User: The target is a BrnT family toxin from Alphaproteobacteria.

Target sequence: MEFEWDEAKDRANRAKHGIGFEEAARVFLAAHVTVAARPGPDGEARWKVLGPLKRGMIAAVIHTDRQGRIRIISARPAKRRERRIYYGTDSPGQT

Starting antibody Fv, numbered sequentially along each chain: VH: QVQLQESGPGLVKPSETLSLTCTVSGFSVSDYLLHWVRQAPGKGLEWLGVIYYEGRTKYNTPFTSRLTISVDTSKNQFSLKLSSVTAADTAVYYCARSDPPYIAHWGQGTLVTVSS VL: EIVLTQSPDFQSVTPKEKVTITCRASQSLYLNLHWYQQKPDQSPKLLIKHISTLVSGIPSRFSGSGSGTDFTLTINSLEAEDAATYYCQQSVRPRWTFGQGTKLEIK

Co-folded model of the target and the binder:
Amino acid sequence: MEFEWDEAKDRANRAKHGIGFEEAARVFLAAHVTVAARPGPDGEARWKVLGPLKRGMIAAVIHTDRQGRIRIISARPAKRRERRIYYGTDSPGQT
Amino acid sequence: QVQLQESGPGLVKPSETLSLTCTVSGFSVSDYLLHWVRQAPGKGLEWLGVIYYEGRTKYNTPFTSRLTISVDTSKNQFSLKLSSVTAADTAVYYCARSDPPYIAHWGQGTLVTVSS
Amino acid sequence: EIVLTQSPDFQSVTPKEKVTITCRASQSLYLNLHWYQQKPDQSPKLLIKHISTLVSGIPSRFSGSGSGTDFTLTINSLEAEDAATYYCQQSVRPRWTFGQGTKLEIK
């Protein structure tokens, strides 16, 4: 997979969330789940990928596709609902 | 351009190990999710397993005791070993790359027949 | 395990007809449902990713729709070259699965 990102956004994301985009890119090489994301400012389609970082924390990675390259927009720790989606426990208490 | 090519014996005897190699070009095996999928004659597609970039594997449930998927980064190849084969393992075997979670790149397939 | 059930298993169709193939999942797939075409003696070919995103180079007569557990592949005006077997595939969890396939033949 080929990845790209804005270097200033990468620095800001590391400062805010402790997650660099190079590390976030590894989520695409692990088991992951894709869910909908809000479009970008110009209506560009975006996706949210839920999957593990190196230490096993589930991250939410926002990206778009640019001519076969994956552009990483942001990466943060997954919220409780997103972790439940990843692990398959998002159903309302039923088996 | 991305290419995958299966190679290995077309005939394997029952109880032996089926062994296939996928040689790839246009990408590094260490950078993608790599899969094996098979198709018995006249039947549907059956996902066998995947190897992740860190070398971890996940196998389809019926194959967890018999299947090994491995990577050789120096040769840019990955492989399949399926032990204790029977006639039920006769199939066309595909190697494939997912990109991201959908499989956009498939090898041409190689028929493996399990017969005495 | 997530089971994918396609309907119908087989359909004999006339060119220019609208064809609908369904895929039902045993659990919610969110966006993680993809469609493949396989012609005789060929490798599978990805048609549609993430329910409805048409892959570059695939004719616009193909479309996908659905949500949750119910998904549809539509061929809006069938051409003779569309005679093939079609598979849905889920990527929501480890142990990816395919539907059993839907074979389309030309009358």
């Amino acid at each position: 997979m080929e990845f790209e990102w804005d270097e200033a956004k990468d620095r800001a994301n590391r400062a805010k969330h402790g997650i660099g985009f190079e590390e976030a890119a590894r989520v695409f090489l692990a088991a992951h789940v894709t869910v909908a994301a809000r479009p970008g400012p110009d209506g560009e389609a975006r996706w949210k990928v839920l999957g593990p970082l190196k230490r096993g924390m589930i991250a939410a990675v926002i990206h778009t596709d640019r001519q076969g390259r994956i552009r990483i927009i942001s990466a943060r720790p997954a919220k409780r609902r997103e972790r439940r989606i990843y692990y398959g426990t998002d159903s309302p208490g039923q088996t | 351009q991305v290419q995958l090519q299966e190679s290995g014996p077309g005939l394997v005897k029952p109880s032996e190990t089926l062994s296939l190699t996928c040689t790839v070009s246009g990408f590094s095996v260490s950078d993608y999710l790599l899969h094996w999928v098979r198709q018995a004659p006249g039947k549907g597609l059956e996902w066998l397993g995947v190897i992740y970039y860190e070398g971890r594997t996940k196998y389809n449930t019926p194959f967890t005791s018999r299947l090994t998927i491995s990577v050789d980064t120096s040769k840019n190849q990955f492989s399949l070993k399926l032990s204790s084969v029977t006639a039920a393992d006769t199939a066309v075997y595909y190697c494939a790359r997912s990109d991201p979670p959908y499989i956009a790149h498939w090898g041409q397939g190689t028929l493996v027949t399990v017969s005495s | 395990e997530i089971v994918l059930t396609q309907s119908p298993d087989f359909q004999s169709v006339t060119p220019k007809e609208k064809v609908t193939i369904t895929c039902r999942a045993s659990q919610s797939l969110y966006l993680n449902l993809h469609w493949y075409q396989q012609k005789p003696d060929q490798s599978p070919k990805l048609l549609i990713k993430h329910i409805s995103t048409l892959v570059s180079g695939i004719p616009s007569r193909f479309s996908g729709s659905g949500s949750g557990t119910d998904f549809t592949l539509t061929i809006n005006s069938l051409e003779a070259e569309d005679a093939a077997t079609y598979y849905c595939q889920q990527s929501v969890r480890p142990r990816w699965t395919f539907g059993q396939g839907t074979k389309l033949e030309i009358k």

Expert: All structures and binding effects here are computed predictions, with no experimental test behind them.

User: What does heavy L33I do in the first round?

Expert: Predicted affinity is about unchanged, so the starting design stays as the template. In CDR-H1, isoleucine keeps leucine's contact with target L29 and adds A30, but the pose shifts and light Y30 loses its hydrogen bond to target D90. Gain and loss may cancel.

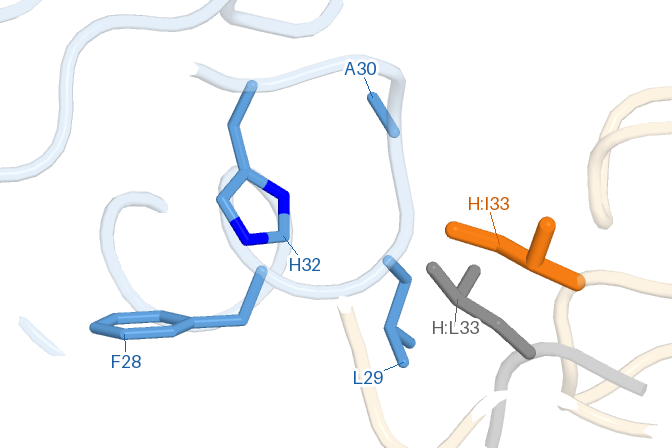
Heavy L33I, with the old side chain gray, the new one orange, and target F28, L29, A30 and H32 blue. Dashes in these pictures mark polar contacts in a single prediction; the text counts only contacts that most of the models share.

User: And light L31D?

Expert: It scores far below the template. This CDR-L1 leucine rests against target T34, V35 and A36, while the aspartate variant has no reliable pose. A charge probably suits that largely nonpolar patch poorly.

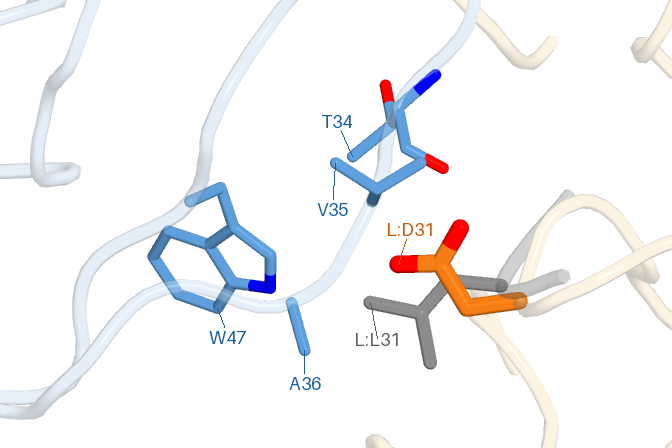
Light L31D, laid onto the template's pose, beside target T34, V35 and A36.

User: What about light Y30D?

Expert: Predicted affinity falls sharply. The CDR-L1 tyrosine covers target V35 and I85 and hydrogen-bonds to D90. The variant cannot be placed confidently, but aspartate plausibly sacrifices the packing and repels target D90.

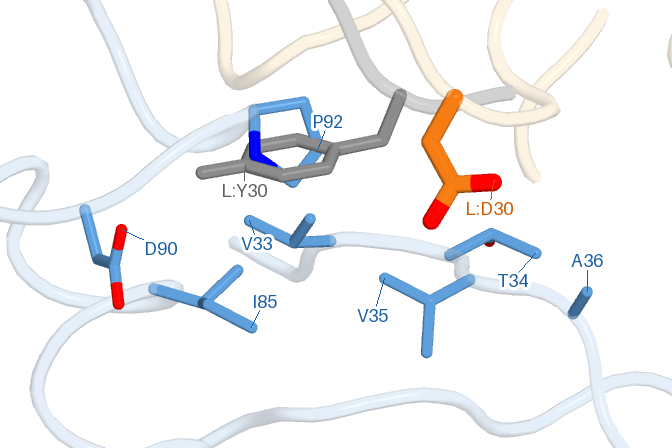
Light Y30D near target V35, I85 and D90.

User: How does heavy L33W fare?

Expert: It is inferior by the score. Leucine touches target L29, whereas tryptophan leaves the binding mode uncertain. Since isoleucine is tolerated, bulk is the likely problem.

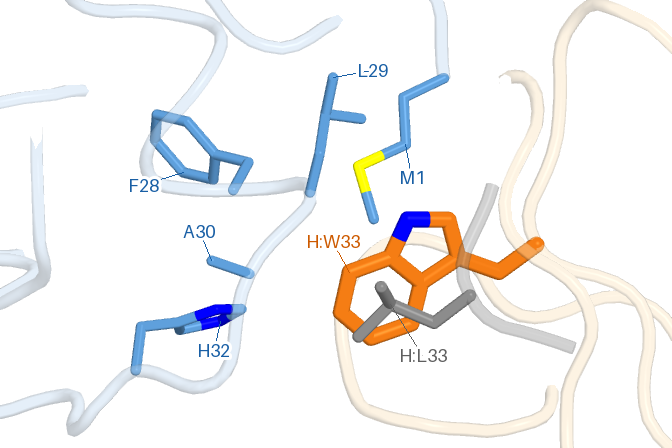
Heavy L33W near target F28, L29 and A30.

User: And light L31Y?

Expert: It is expected to reduce affinity greatly. Leucine's fit against target T34, V35 and A36 gives way to an unsettled pose, perhaps because the ring is too large.

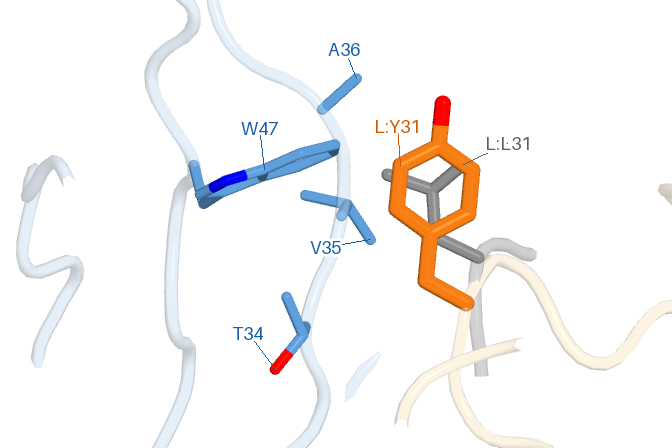
Light L31Y beside target T34, V35, A36 and W47.

User: What happens with heavy P100H?

Expert: Predicted affinity rises, and this becomes the template. The CDR-H3 residue trades proline's contact with target M1 for histidine's with target F28. Packing against that aromatic ring may be worth more than touching the chain's end.

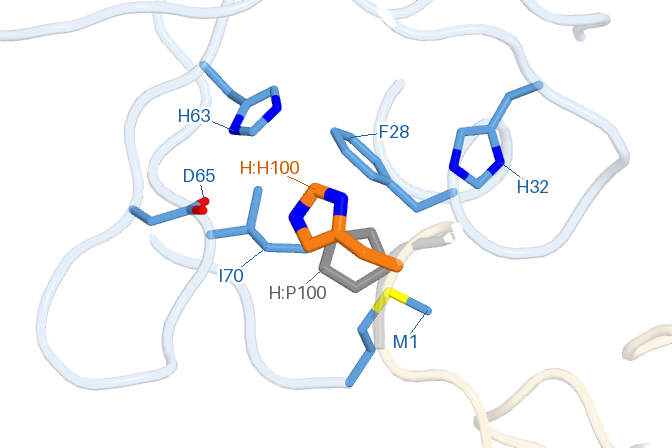
Heavy P100H among target M1, F28, H32 and H63.

User: What about light L31F?

Expert: It is predicted to bind much more weakly. Phenylalanine keeps target A36 and reaches W47 but leaves T34 and V35. Light H50 also moves from target T34 to W47, and heavy P101 loses target H32. Hydrophobicity alone seems insufficient here, and leucine's shape probably matters.

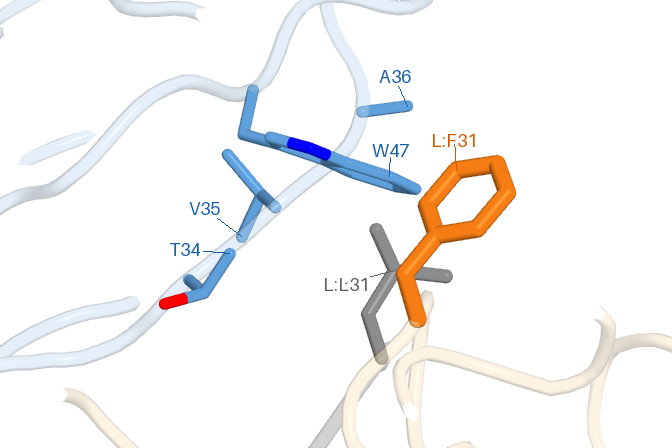
Light L31F beside target T34, V35, A36 and W47.

User: And heavy H100A together with light Y30G?

Expert: The pair scores far below the template. It removes the rings that meet target F28, V35 and I85, and no dependable pose emerges. This round cannot divide the loss between the edits.

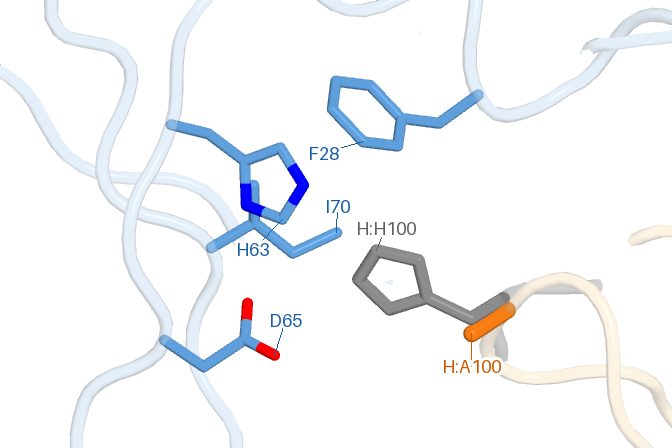
Heavy H100A, laid onto the template's pose, near target F28 and H63.

User: How does heavy H100Y compare?

Expert: Predicted affinity falls. Tyrosine retains histidine's contact with target F28, adds V49, H63 and I70, and hydrogen-bonds to T34 and H63. These richer contacts do not explain the decline.

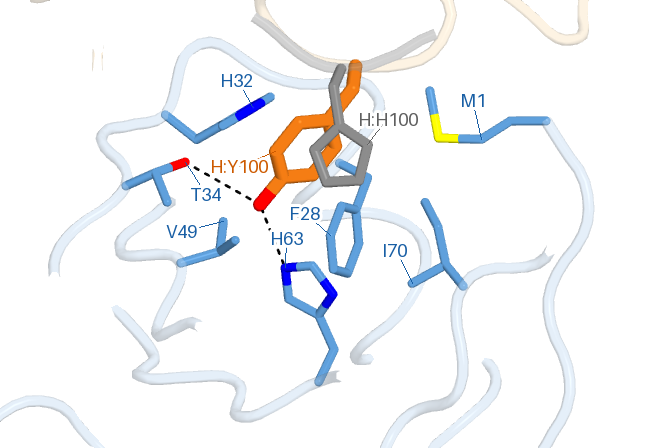
Heavy H100Y among target F28, T34, V49, H63 and I70.

User: What does light R93T do?

Expert: It is expected to reduce affinity. The CDR-L3 arginine hydrogen-bonds to the backbone of target I85 and Y86, while threonine, probably too short, makes no lasting contact. Elsewhere, light H50 gains a hydrogen bond to target T34, and heavy D31 loses its backbone bond with target M1.

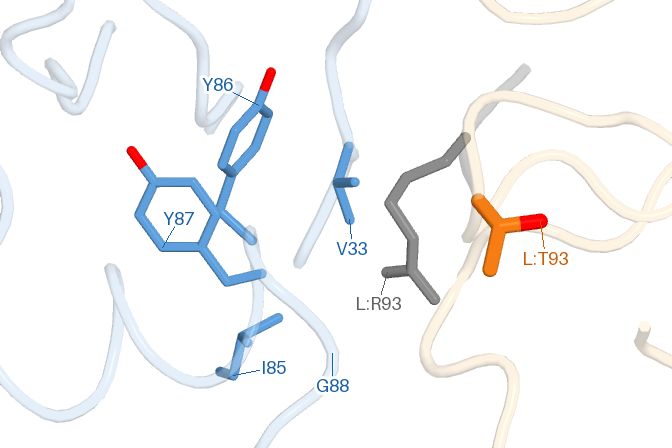
Light R93T near target I85, Y86, Y87 and G88.

User: And heavy Y52V?

Expert: It scores below the template. The CDR-H2 tyrosine lies across target L29, A30 and A31, but valine only grazes L29. A broad ring seems better able to cover those small alanines.

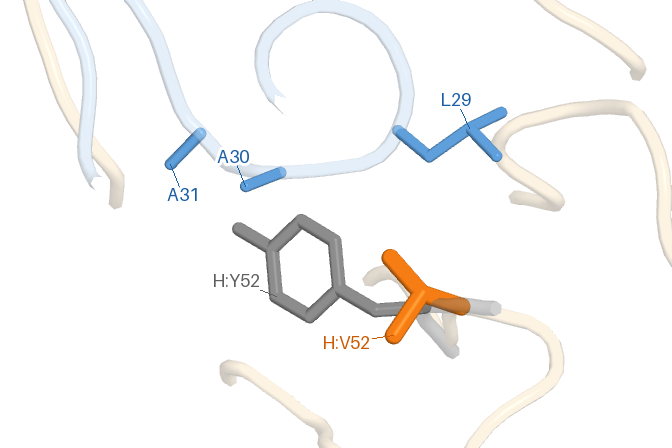
Heavy Y52V beside target L29, A30 and A31.

User: What about heavy P101N?

Expert: It is predicted to bind much more tightly and becomes the template. Asparagine sits against target H32 as proline does, and neighboring heavy H100 gains a hydrogen bond to that residue. Removing proline's backbone constraint may let CDR-H3 settle more favorably.

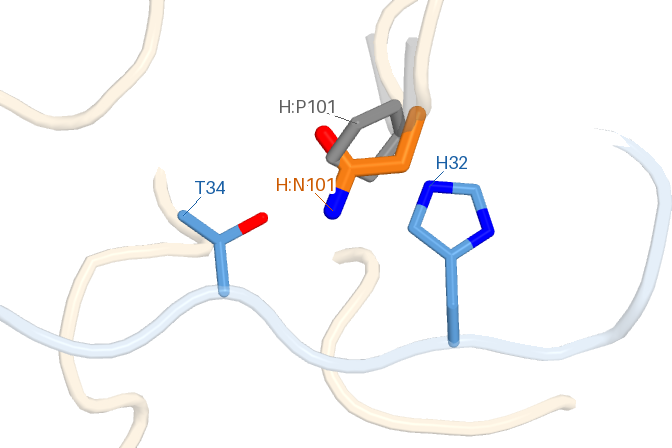
Heavy P101N beside target H32 and T34.

User: How does heavy H100N fare?

Expert: It scores about level with the template, which keeps histidine. Asparagine preserves the packing with target F28 and the hydrogen bond to H32, but loses the bond to H63. A new bond from heavy N101 to the target H32 backbone may compensate.

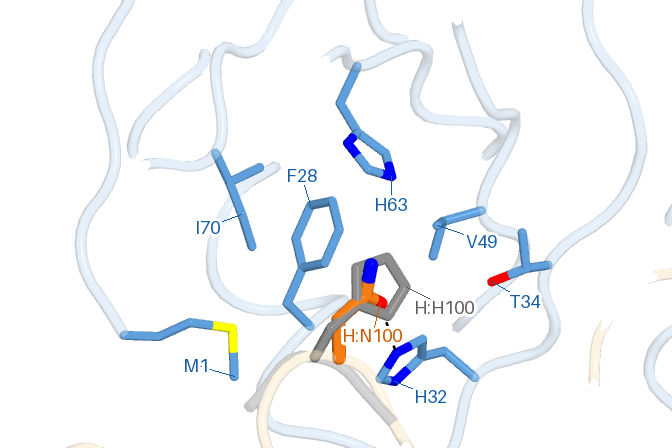
Heavy H100N among target F28, H32 and H63.

User: And heavy R56Q?

Expert: Predicted affinity holds about steady, and the edit is not kept. Neither residue at this CDR-H2 position engages the target consistently.

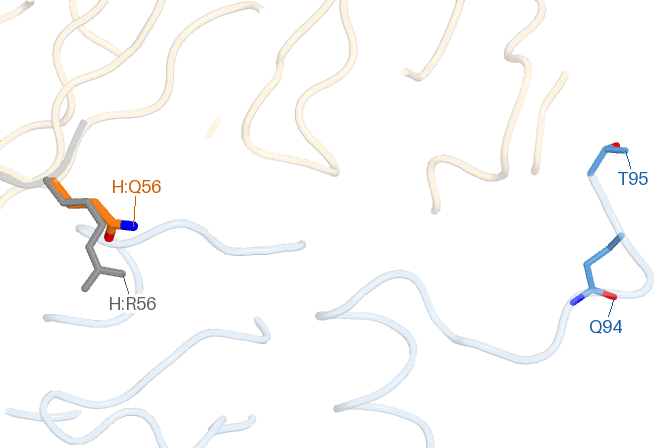
Heavy R56Q with target Q94 and T95.

User: What about heavy L33A together with light V92Y?

Expert: The pair is superior by the score, and both edits enter the template. Heavy A33 gives up leucine's contact with target L29. In CDR-L3, light Y92 keeps valine's contact with target V33 and adds I85, through packing and a hydrogen bond to its backbone.

Heavy N101 and light R93 gain bonds to the backbone of target H32 and Y87, respectively, and light N32 meets target V33. Heavy D31 loses its bond with target M1, and light P94 leaves target A31. Tyrosine's reach could help, but neither edit is tested alone.

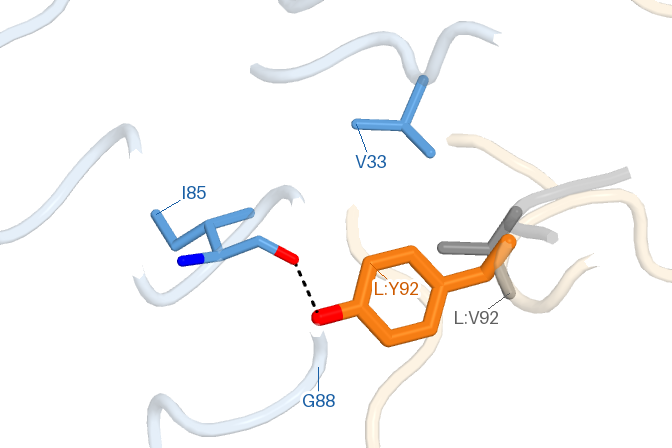
Light V92Y beside target V33, I85 and G88.

User: What does light Y30M do?

Expert: It is predicted to bind more weakly. Methionine keeps target V35 but loses I85 and the hydrogen bond to D90, suggesting that tyrosine's ring and hydroxyl are useful. Light Y92's packing with target I85 also goes, as do the bonds heavy N101 and light R93 gain in the previous round. In exchange, light R93 bonds to the target I85 backbone and heavy D99 touches target M1.

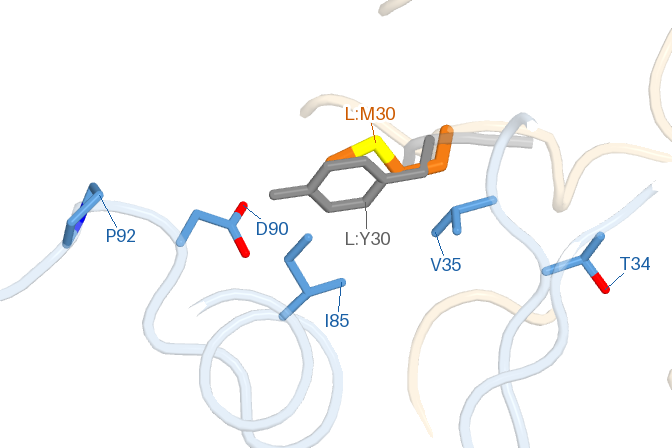
Light Y30M near target V35, I85 and D90.

User: And heavy H100V?

Expert: Predicted affinity falls steeply. Valine touches target F28 and H32 and bonds to H32 through the backbone, but histidine's side-chain bonds to H32 and H63 vanish. Heavy N101 loses its bond to target H32 and light R93 leaves target G88, though light K49 gains a salt bridge to target D65. The site appears to prefer a compact polar side chain.

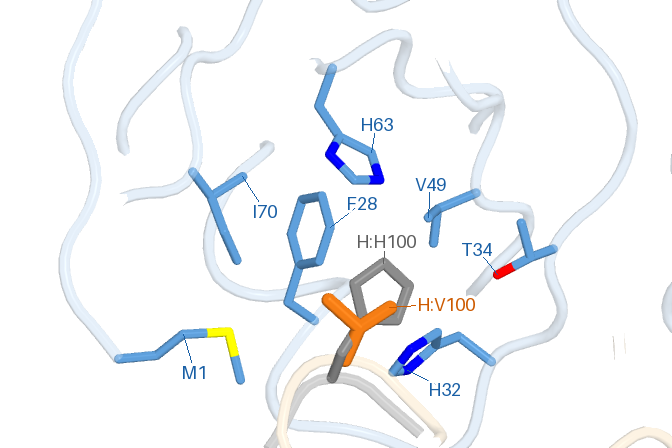
Heavy H100V among target F28, H32 and H63.

User: How does heavy E54G compare?

Expert: It scores about the same, so the template stands. Neither glutamate nor glycine holds a stable target contact from this CDR-H2 position.

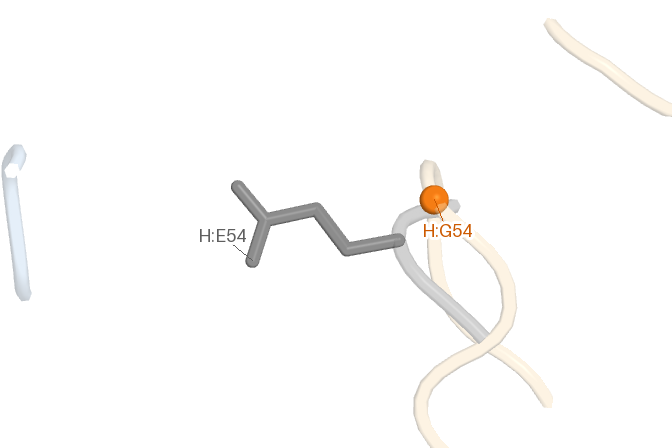
Heavy E54G, with no target residue close enough to draw.

User: Which design ranks highest overall?

Expert: The one carrying heavy L33A, P100H and P101N with light V92Y. It scores far above the start, and its interface is modeled with confidence.

Its sequences: VH: QVQLQESGPGLVKPSETLSLTCTVSGFSVSDYALHWVRQAPGKGLEWLGVIYYEGRTKYNTPFTSRLTISVDTSKNQFSLKLSSVTAADTAVYYCARSDHNYIAHWGQGTLVTVSS VL: EIVLTQSPDFQSVTPKEKVTITCRASQSLYLNLHWYQQKPDQSPKLLIKHISTLVSGIPSRFSGSGSGTDFTLTINSLEAEDAATYYCQQSYRPRWTFGQGTKLEIK

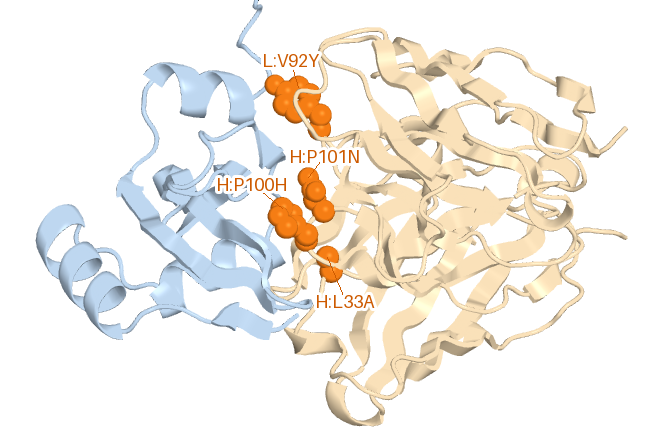
The whole final complex, with the target pale blue, the binder pale orange and side chains that differ from the start as orange spheres.

User: What does this target want from a binder?

Expert: The predictions favor close coverage of target F28 through V35, plus a hold on I85 through D90. On the light chain, that means tyrosine at 30 for packing and hydrogen bonding, leucine at 31 against target T34 and V35, and arginine at 93 to reach the target backbone. Light Y92 is favored in combination with heavy A33.

On the heavy chain, they favor tyrosine at 52 over target A30 and A31, histidine or asparagine at 100 to meet target F28 and bond to H32, and asparagine over proline at 101. Heavy Y32 and Y53 and light N32 and H50 also make contacts, but their alternatives are untested. The edits at heavy 54 and 56 matter little.

The predictions argue against aspartate or aromatic rings at light 31, losing the ring at light 30 or heavy 52, and shortening light 93. They also disfavor tryptophan at heavy 33 and proline, valine or tyrosine at heavy 100, even where the replacement touches more of the target.